# Mutational analysis of a nanobody against an isochorismatase-like protein

The target is an isochorismatase-like domain-containing protein from Ferroplasmaceae.

Target sequence: MEQNNVILIVDMINDFVTGKFGNKNALNAANRAADVLKYNKMPVVFARDFHIKNDPEFRVWGEHALMNTPASEIYEKLKKYPDFIINKRHYDAFHDTDLDSLLRFLNAKKLYLFGISTDICVMHTASGAFYRNYDVTVVSDLCASIDENNHEDALKKIKINYGYNSIDSEEFKGVIKNE

Starting nanobody, numbered sequentially: EVQLLESGGGLVQPGGSLRLSCAASGFTLDYYYMSWVRQAPGKGPEWVSGINFIDGATYYADSVQGRFTISRDNSKNTLYLQMNSLRAEDTAVYYCARSAVEFLGSGGITPRERSRGQGTLVTVSS

Here is the predicted structure of the unmutated complex.
Amino acid sequence: MEQNNVILIVDMINDFVTGKFGNKNALNAANRAADVLKYNKMPVVFARDFHIKNDPEFRVWGEHALMNTPASEIYEKLKKYPDFIINKRHYDAFHDTDLDSLLRFLNAKKLYLFGISTDICVMHTASGAFYRNYDVTVVSDLCASIDENNHEDALKKIKINYGYNSIDSEEFKGVIKNE
Amino acid sequence: EVQLLESGGGLVQPGGSLRLSCAASGFTLDYYYMSWVRQAPGKGPEWVSGINFIDGATYYADSVQGRFTISRDNSKNTLYLQMNSLRAEDTAVYYCARSAVEFLGSGGITPRERSRGQGTLVTVSS
């Protein structure tokens, strides 16, 4: 079977776009992602925080993105694009999820990774992909962090530590058109 | 550019048979949960049948169990519905649908309809 390029979107859900941790950078990135995906033919995998009560992460962030609540719902403008939805309880979308087995089923080689936050779930998911020998390109302006310095530092570390380059959404539109 | 094109509908007498086809383009059919949904005049949509992408398992609504068979031909990227022993109540527009799949974290999945074609009309009448 031919190998596939797969889009992997992380945590563009209500709590990180408009809700408890919502911010202008995340909203702009999510709206830009919705515009870019209009012409996409690649498989879209959406990994989202989907927490149970008392998850250990709440010691750091407080309660957020509880399963089966509006907080964990996919941001409205993006709801129609995912082909596969992975529910996660950790920063790294690979950790204790079906993501790796799904990507193997899809014969995925290259991942186009973006989402929220660049320096947390996106970076940790890039680490998970690195340990599993995926090739990753980050779509930089489809990622966001509340702190722009943390965003830029994360992109730098992803390149330095994992060898994963980034492209912007204009270049990514070119990739989509050629797929 | 993702497209689902249903065909094979028509007028048939009770007890007759029809085979519906759904040509898929812009995606590889065997990676997705695919289903048939029908809508009778003046009624809401009714799920008819589905086929699981992982193991090829098939599922049917009680109203069609034993009479209808869902299948696919991955080499032709085409989904089929074989409808036998047709009844007047089977009269409807039949849609081929592609579902998004949500992974529940225990190996379970939940399909959710993402897109459907324009439909093909099946009329069962004397």

All structures and effects on binding described here are computed, not measured.

## Design 1

Binder Phe103 is mutated to Ser and Gly107 to Leu, both in CDR3. Phe103 lies against target Phe84, Ile86, Asp98 and Leu102, with backbone hydrogen bonds to Ile85 and Asn87; Gly107 grazes target Asp98. When the pair is modeled, the complex is destabilized. No reliable pose emerges, perhaps because serine cannot cover this largely hydrophobic patch, although the leucine may contribute.

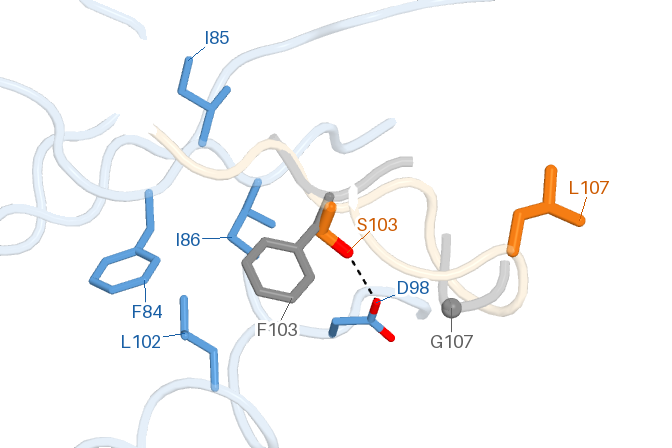
Phe103 to Ser and Gly107 to Leu (old side chains gray, new orange), with target Phe84, Ile86, Asp98 and Leu102 (blue). These views use one predicted model apiece and draw its polar contacts as dashes; the text counts only contacts that most of the models share.

## Design 2

Binder Tyr31, a CDR1 residue resting on target Phe105 and Leu106, is mutated to Glu, and Phe103 to Arg. The predicted interaction matches that of the working design, which is retained. The nanobody docks differently: Glu31 forms a salt bridge and backbone hydrogen bond with target Lys24, while Arg103 finds no lasting partner. The tie therefore says little about tolerance in the original pose.

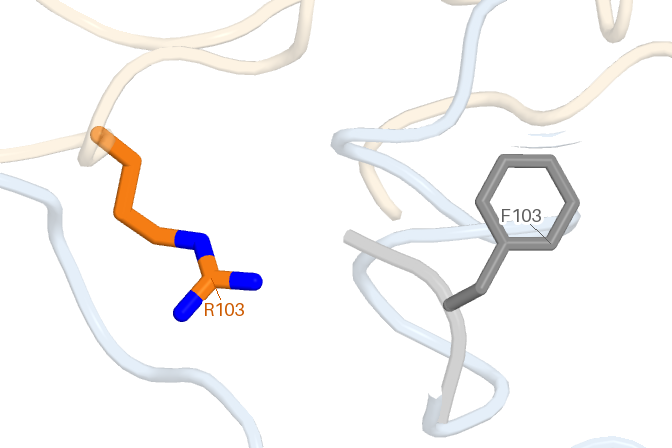
Phe103 to Arg, with the old binder superimposed on the new pose and no target residue near enough to draw.

## Design 3

Binder Ile54 (CDR2), which lacks a stable contact, is mutated to Arg, and Arg114 (CDR3) to Lys. Arg114 pairs with target Asp83 and hydrogen-bonds to the backbone of Lys80 and Tyr81. In simulations, the variant binds far more favorably and becomes the working design.

Arg54 lies against target Phe105 and hydrogen-bonds to Ser101. Lys114 keeps the salt bridge, now bonding to the backbone of target Tyr81 and Pro82. Arginine's reach to the helix, lysine's fit to the loop, or both may explain the gain.

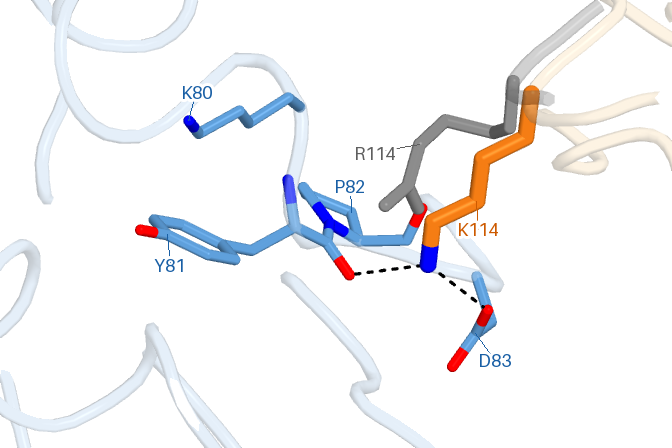
Arg114 to Lys beside target Lys80, Tyr81, Pro82 and Asp83.

## Design 4

Binder Asp30 (CDR1), which brushes target Met1 and Phe105, is mutated to Ser, and Ala100 (CDR3), which contacts target Asp83, to Thr. The binder ends up binding better in the model, and both mutations are carried forward.

Ser30 stays peripheral, whereas Thr100 contacts target Pro82, Asp83 and Ile85 and hydrogen-bonds to the Pro82 backbone. Threonine's hydroxyl and methyl plausibly suit this mixed surface, though its effect is not isolated. Binder Val2 and Val101 also gain packing with target Lys41 and Phe84, respectively, while binder Glu102 loses packing with target Asn87.

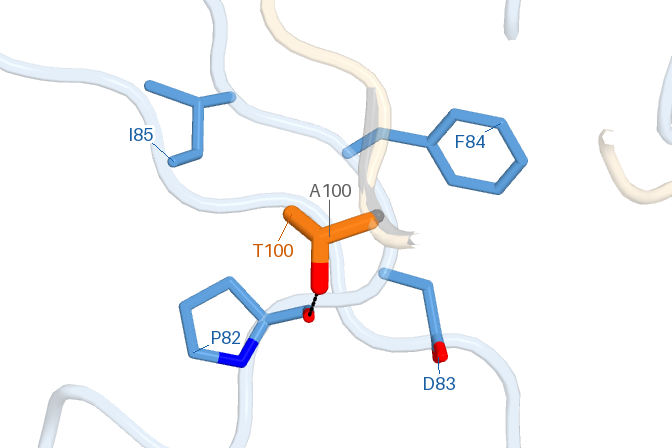
Ala100 to Thr beside target Pro82, Asp83, Phe84 and Ile85.

## Design 5

Binder Tyr31 is mutated to Leu and Phe103 to Tyr, altering the rings against target Phe105 and Phe84, respectively. Relative to the working design, the pair lowers predicted affinity. Leu31 keeps the same partners, but Tyr103 loses target Phe84 and binder Val2 loses target Lys41. Poorer hydrophobic packing from either mutation may be responsible.

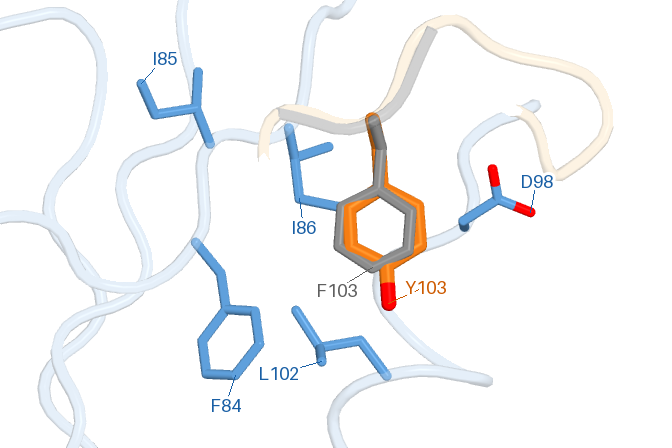
Phe103 to Tyr with target Phe84, Ile86, Asp98 and Leu102.

## Design 6

Binder Glu102 and Lys114, which form salt bridges with target Arg48 and Asp83, respectively, are each mutated to Trp. Given these changes, the binder is expected to bind far worse. It cannot be placed with confidence, plausibly because bulky neutral rings replace both complementary charges.

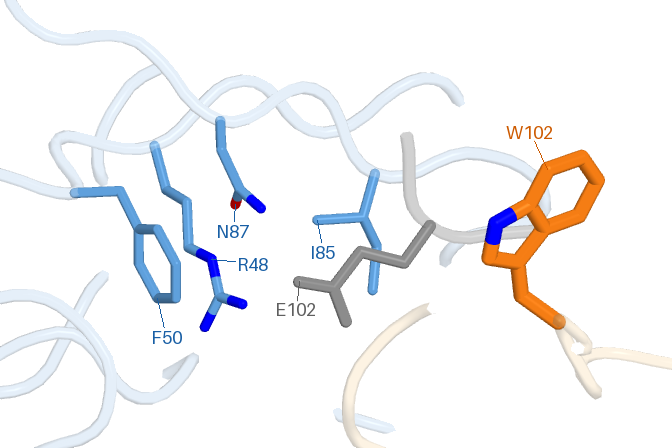
Glu102 to Trp, superimposed on the earlier pose, with target Arg48, Phe50, Ile85 and Asn87.

## Design 7

Binder Phe103, on the target patch around Ile86, is mutated to Tyr, as is Leu104, which has no persistent contact. When this pair is modeled, the complex is strongly destabilized. Tyr104 reaches target Phe50 and Asn87, while Tyr103 loses target Phe84 and binder Val2 loses target Lys41. The adjacent rings may seat CDR3 poorly, but the contacts do not explain so large a loss.

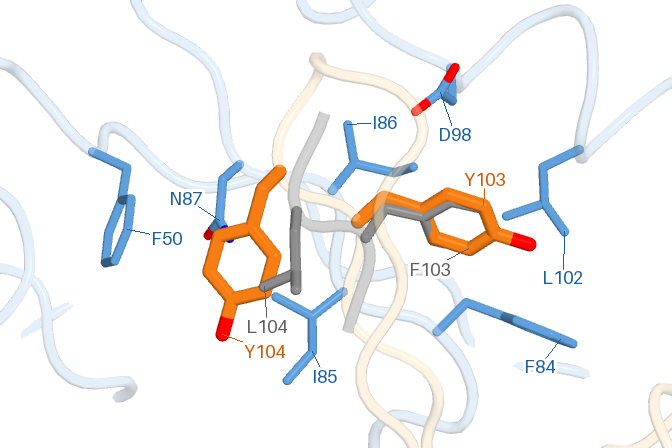
Phe103 to Tyr and Leu104 to Tyr with target Phe50, Phe84, Ile86 and Asn87.

## Design 8

Binder Phe53 (CDR2), spanning target Phe84 and Phe105, is mutated to Gln, and Phe103 to Tyr. The computed interaction is about as strong as that of the working design, which stays unchanged. Gln53 keeps only target Phe105, but Tyr103 here preserves all of phenylalanine's contacts. Tyrosine may thus be tolerated when it still reaches target Phe84.

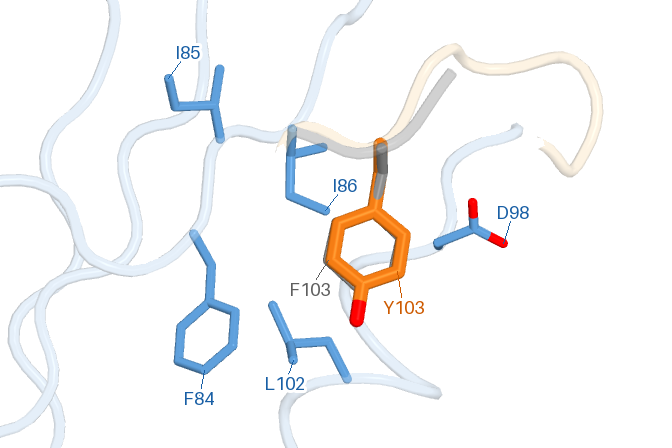
Phe103 to Tyr among target Phe84, Ile85, Ile86, Asp98 and Leu102.

## Design 9

Binder Phe53 is mutated to Arg, and Arg98 (CDR3), a salt-bridge partner of target Asp83, to Tyr. In simulations, the variant binds far less favorably than the working design. Its pose is uncertain; losing the ion pair and placing a charge beside the target's phenylalanines could both contribute.

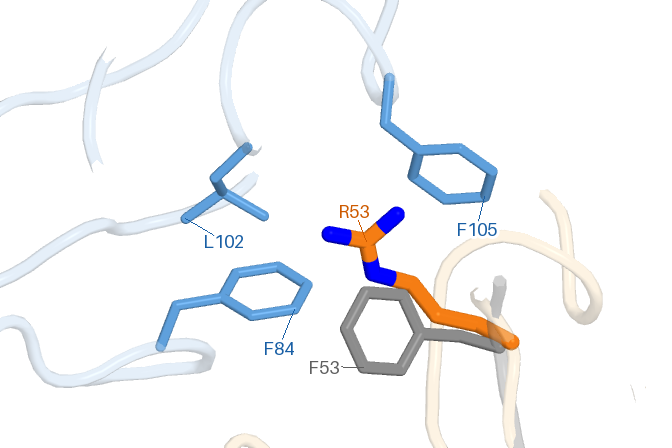
Phe53 to Arg, superimposed on the earlier pose, with target Phe84, Leu102 and Phe105.

## Design 10

Binder Arg54, lying on target Phe105, is mutated to Lys, and Ser99 (CDR3), which skims target Asp83, to Val. The binder ends up with weaker predicted binding. Val99 remains marginal, and Lys54 only grazes target Ser101 and Phe105. Arginine's flat guanidinium may suit the ring in a way that charge alone cannot.

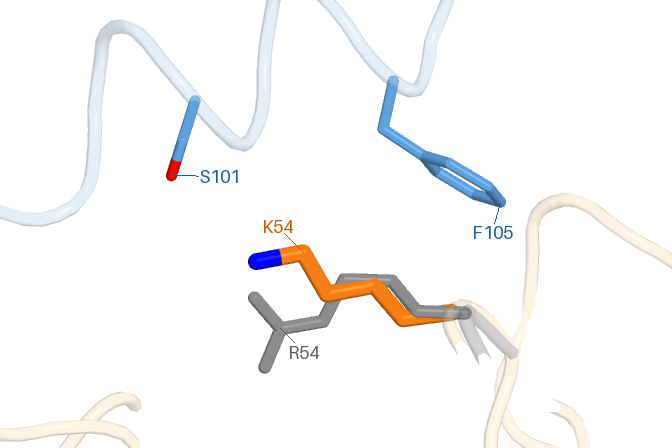
Arg54 to Lys near target Ser101 and Phe105.

## Design 11

Binder Phe53, against target Phe84 and Phe105, is mutated to Ala, and Ser99 to Arg. With the working design as baseline, predicted affinity falls sharply. Ala53 keeps target Phe105 but loses Phe84, and Arg99 scarcely reaches target Asp83. Gln53 loses the same contact in design 8 without a net penalty, so alanine's small size or arginine's bulk may matter more.

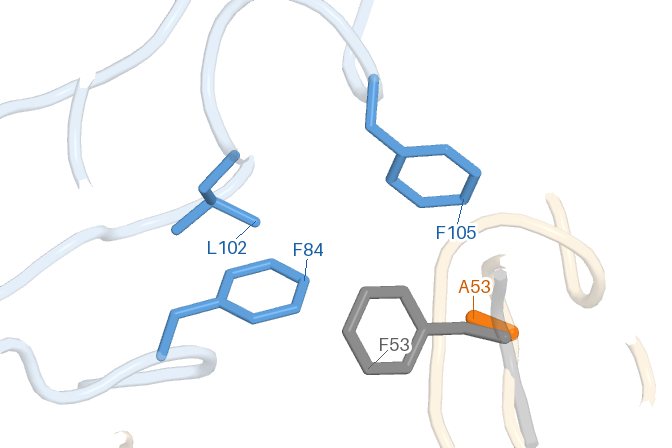
Phe53 to Ala with target Phe84, Leu102 and Phe105.

## Design 12

Binder Gly105 (CDR3), which brushes target Asp98, is mutated to Lys, and Lys114, paired with target Asp83, back to Arg. The binder is expected to bind much worse, and no dependable pose is found. Because Arg114 docks in the starting design, suspicion falls on losing glycine's compactness and flexibility, though the reversion may also cost.

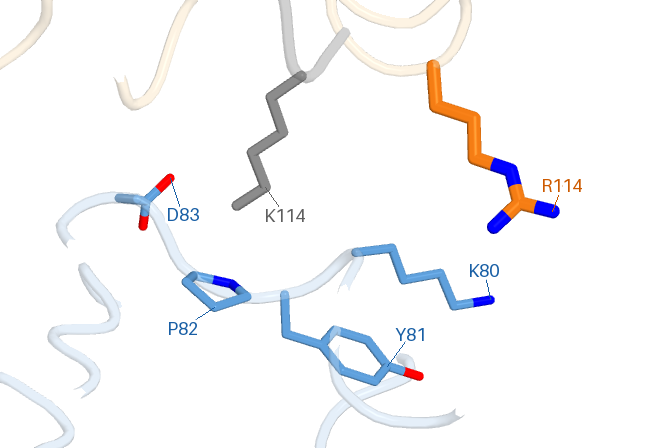
Lys114 to Arg, superimposed on the earlier pose, with target Lys80 through Asp83.

## Design 13

Binder Arg54, on target Phe105, is mutated back to Ile, and Ile109 (CDR3), without a stable partner, to Tyr. When these mutations are modeled, the complex is destabilized. Tyr109 stays unengaged and Ile54 hardly reaches target Phe105, which is consistent with a contribution from Arg54.

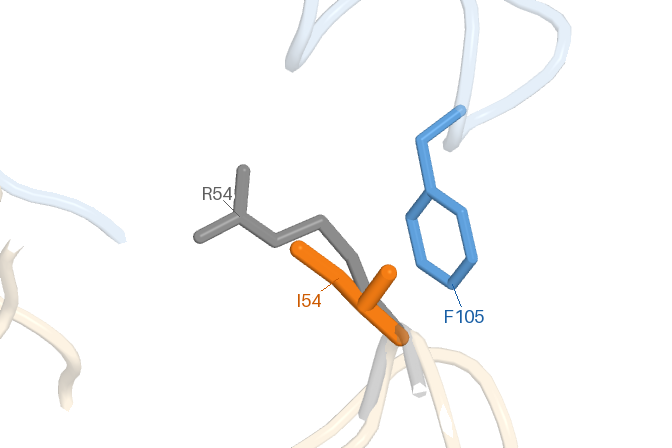
Arg54 to Ile beside target Phe105.

## Design 14

Binder Glu102 is mutated to Asp and Ile109 to Thr. Glu102 pairs with target Arg48, hydrogen-bonds to Asn87 and touches Ile85. The predicted interaction is far weaker than that of the working design. Asp102 retains only target Ile85, and Thr109 makes no lasting contact. The shorter acid probably cannot reach its polar partners.

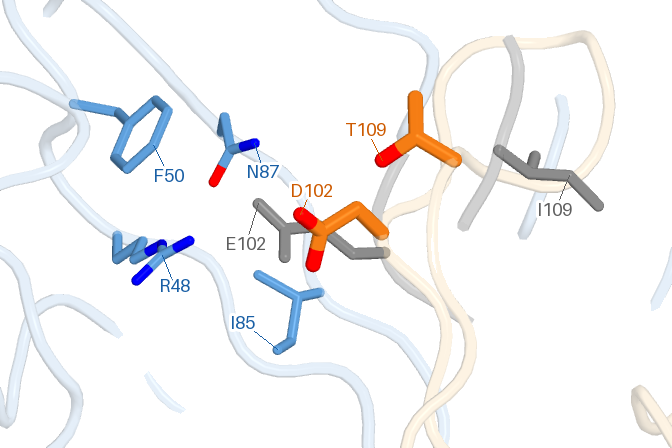
Glu102 to Asp and Ile109 to Thr with target Arg48, Ile85 and Asn87.

## Design 15

Binder Phe53 is mutated to Trp and Phe103 to Glu; both original rings touch target Phe84. In simulations, the variant binds far less favorably. No convincing pose results. A carboxylate probably suits the hydrophobic patch beside target Asp98 poorly, and tryptophan may add crowding.

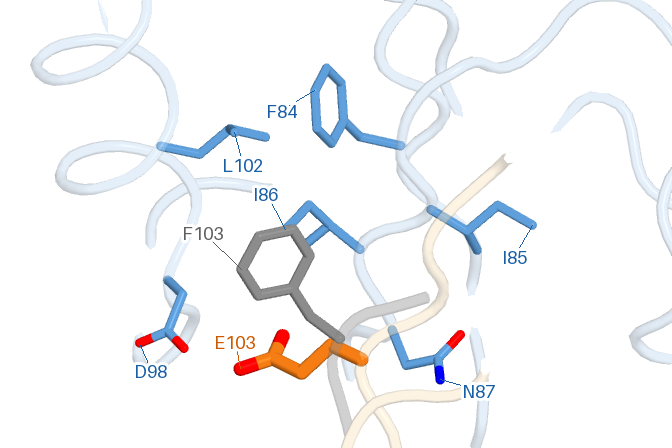
Phe103 to Glu, superimposed on the earlier pose, with target Phe84, Ile86, Asp98 and Leu102.

## Design 16

Binder Tyr31, on target Phe105 and Leu106, is mutated to Ser, and Tyr32, on target Asp83 and Phe84, to Leu. The binder ends up binding much worse in the model. Leu32 keeps its partners, but Ser31 merely brushes target Phe84 and Leu106, and binder Val2 loses target Lys41. Reduced coverage of the target helix is a likely cause.

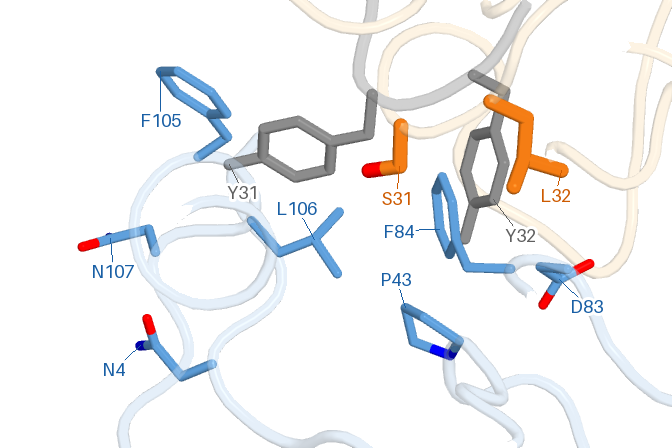
Tyr31 to Ser and Tyr32 to Leu with target Asp83, Phe84, Phe105 and Leu106.

## Final design and interface preferences

Design 4 is the best overall, with far better predicted binding than the start. It carries Asp30 to Ser, Ile54 to Arg, Ala100 to Thr and Arg114 to Lys.

Final sequence: EVQLLESGGGLVQPGGSLRLSCAASGFTLSYYYMSWVRQAPGKGPEWVSGINFRDGATYYADSVQGRFTISRDNSKNTLYLQMNSLRAEDTAVYYCARSTVEFLGSGGITPREKSRGQGTLVTVSS

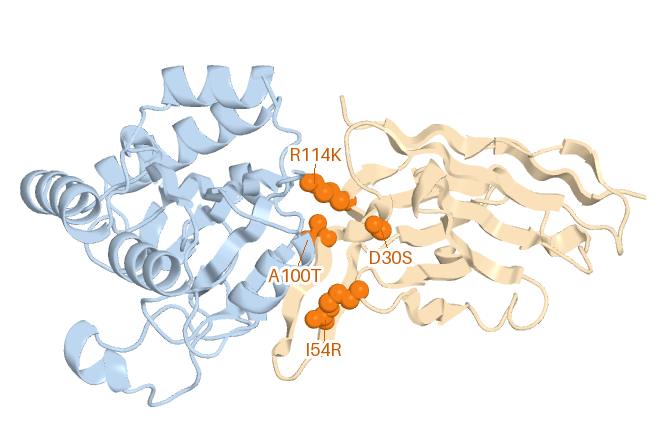
The final complex, with the target pale blue, the binder pale orange and the mutated side chains as orange spheres.

The predictions favor a CDR3 that pairs its backbone, at Val101 and Phe103, with the target strand around Ile85. Binder position 103 prefers an aromatic ring that reaches target Phe84, and position 102 an acid long enough to meet target Arg48 and Asn87. Binder Arg98 and Lys114 supply positive charge around target Asp83, with the small, polar Thr100 bonding to the adjacent backbone. Target Phe84, Phe105 and Leu106 favor broad side chains, provided by binder Tyr31, Tyr32, Phe53 and Arg54.

Although paired mutations leave individual effects uncertain, the predictions argue against removing the salt bridges, shortening Glu102, putting very small residues at binder positions 31, 53 or 103, and adding bulk at 99, 104 or 105.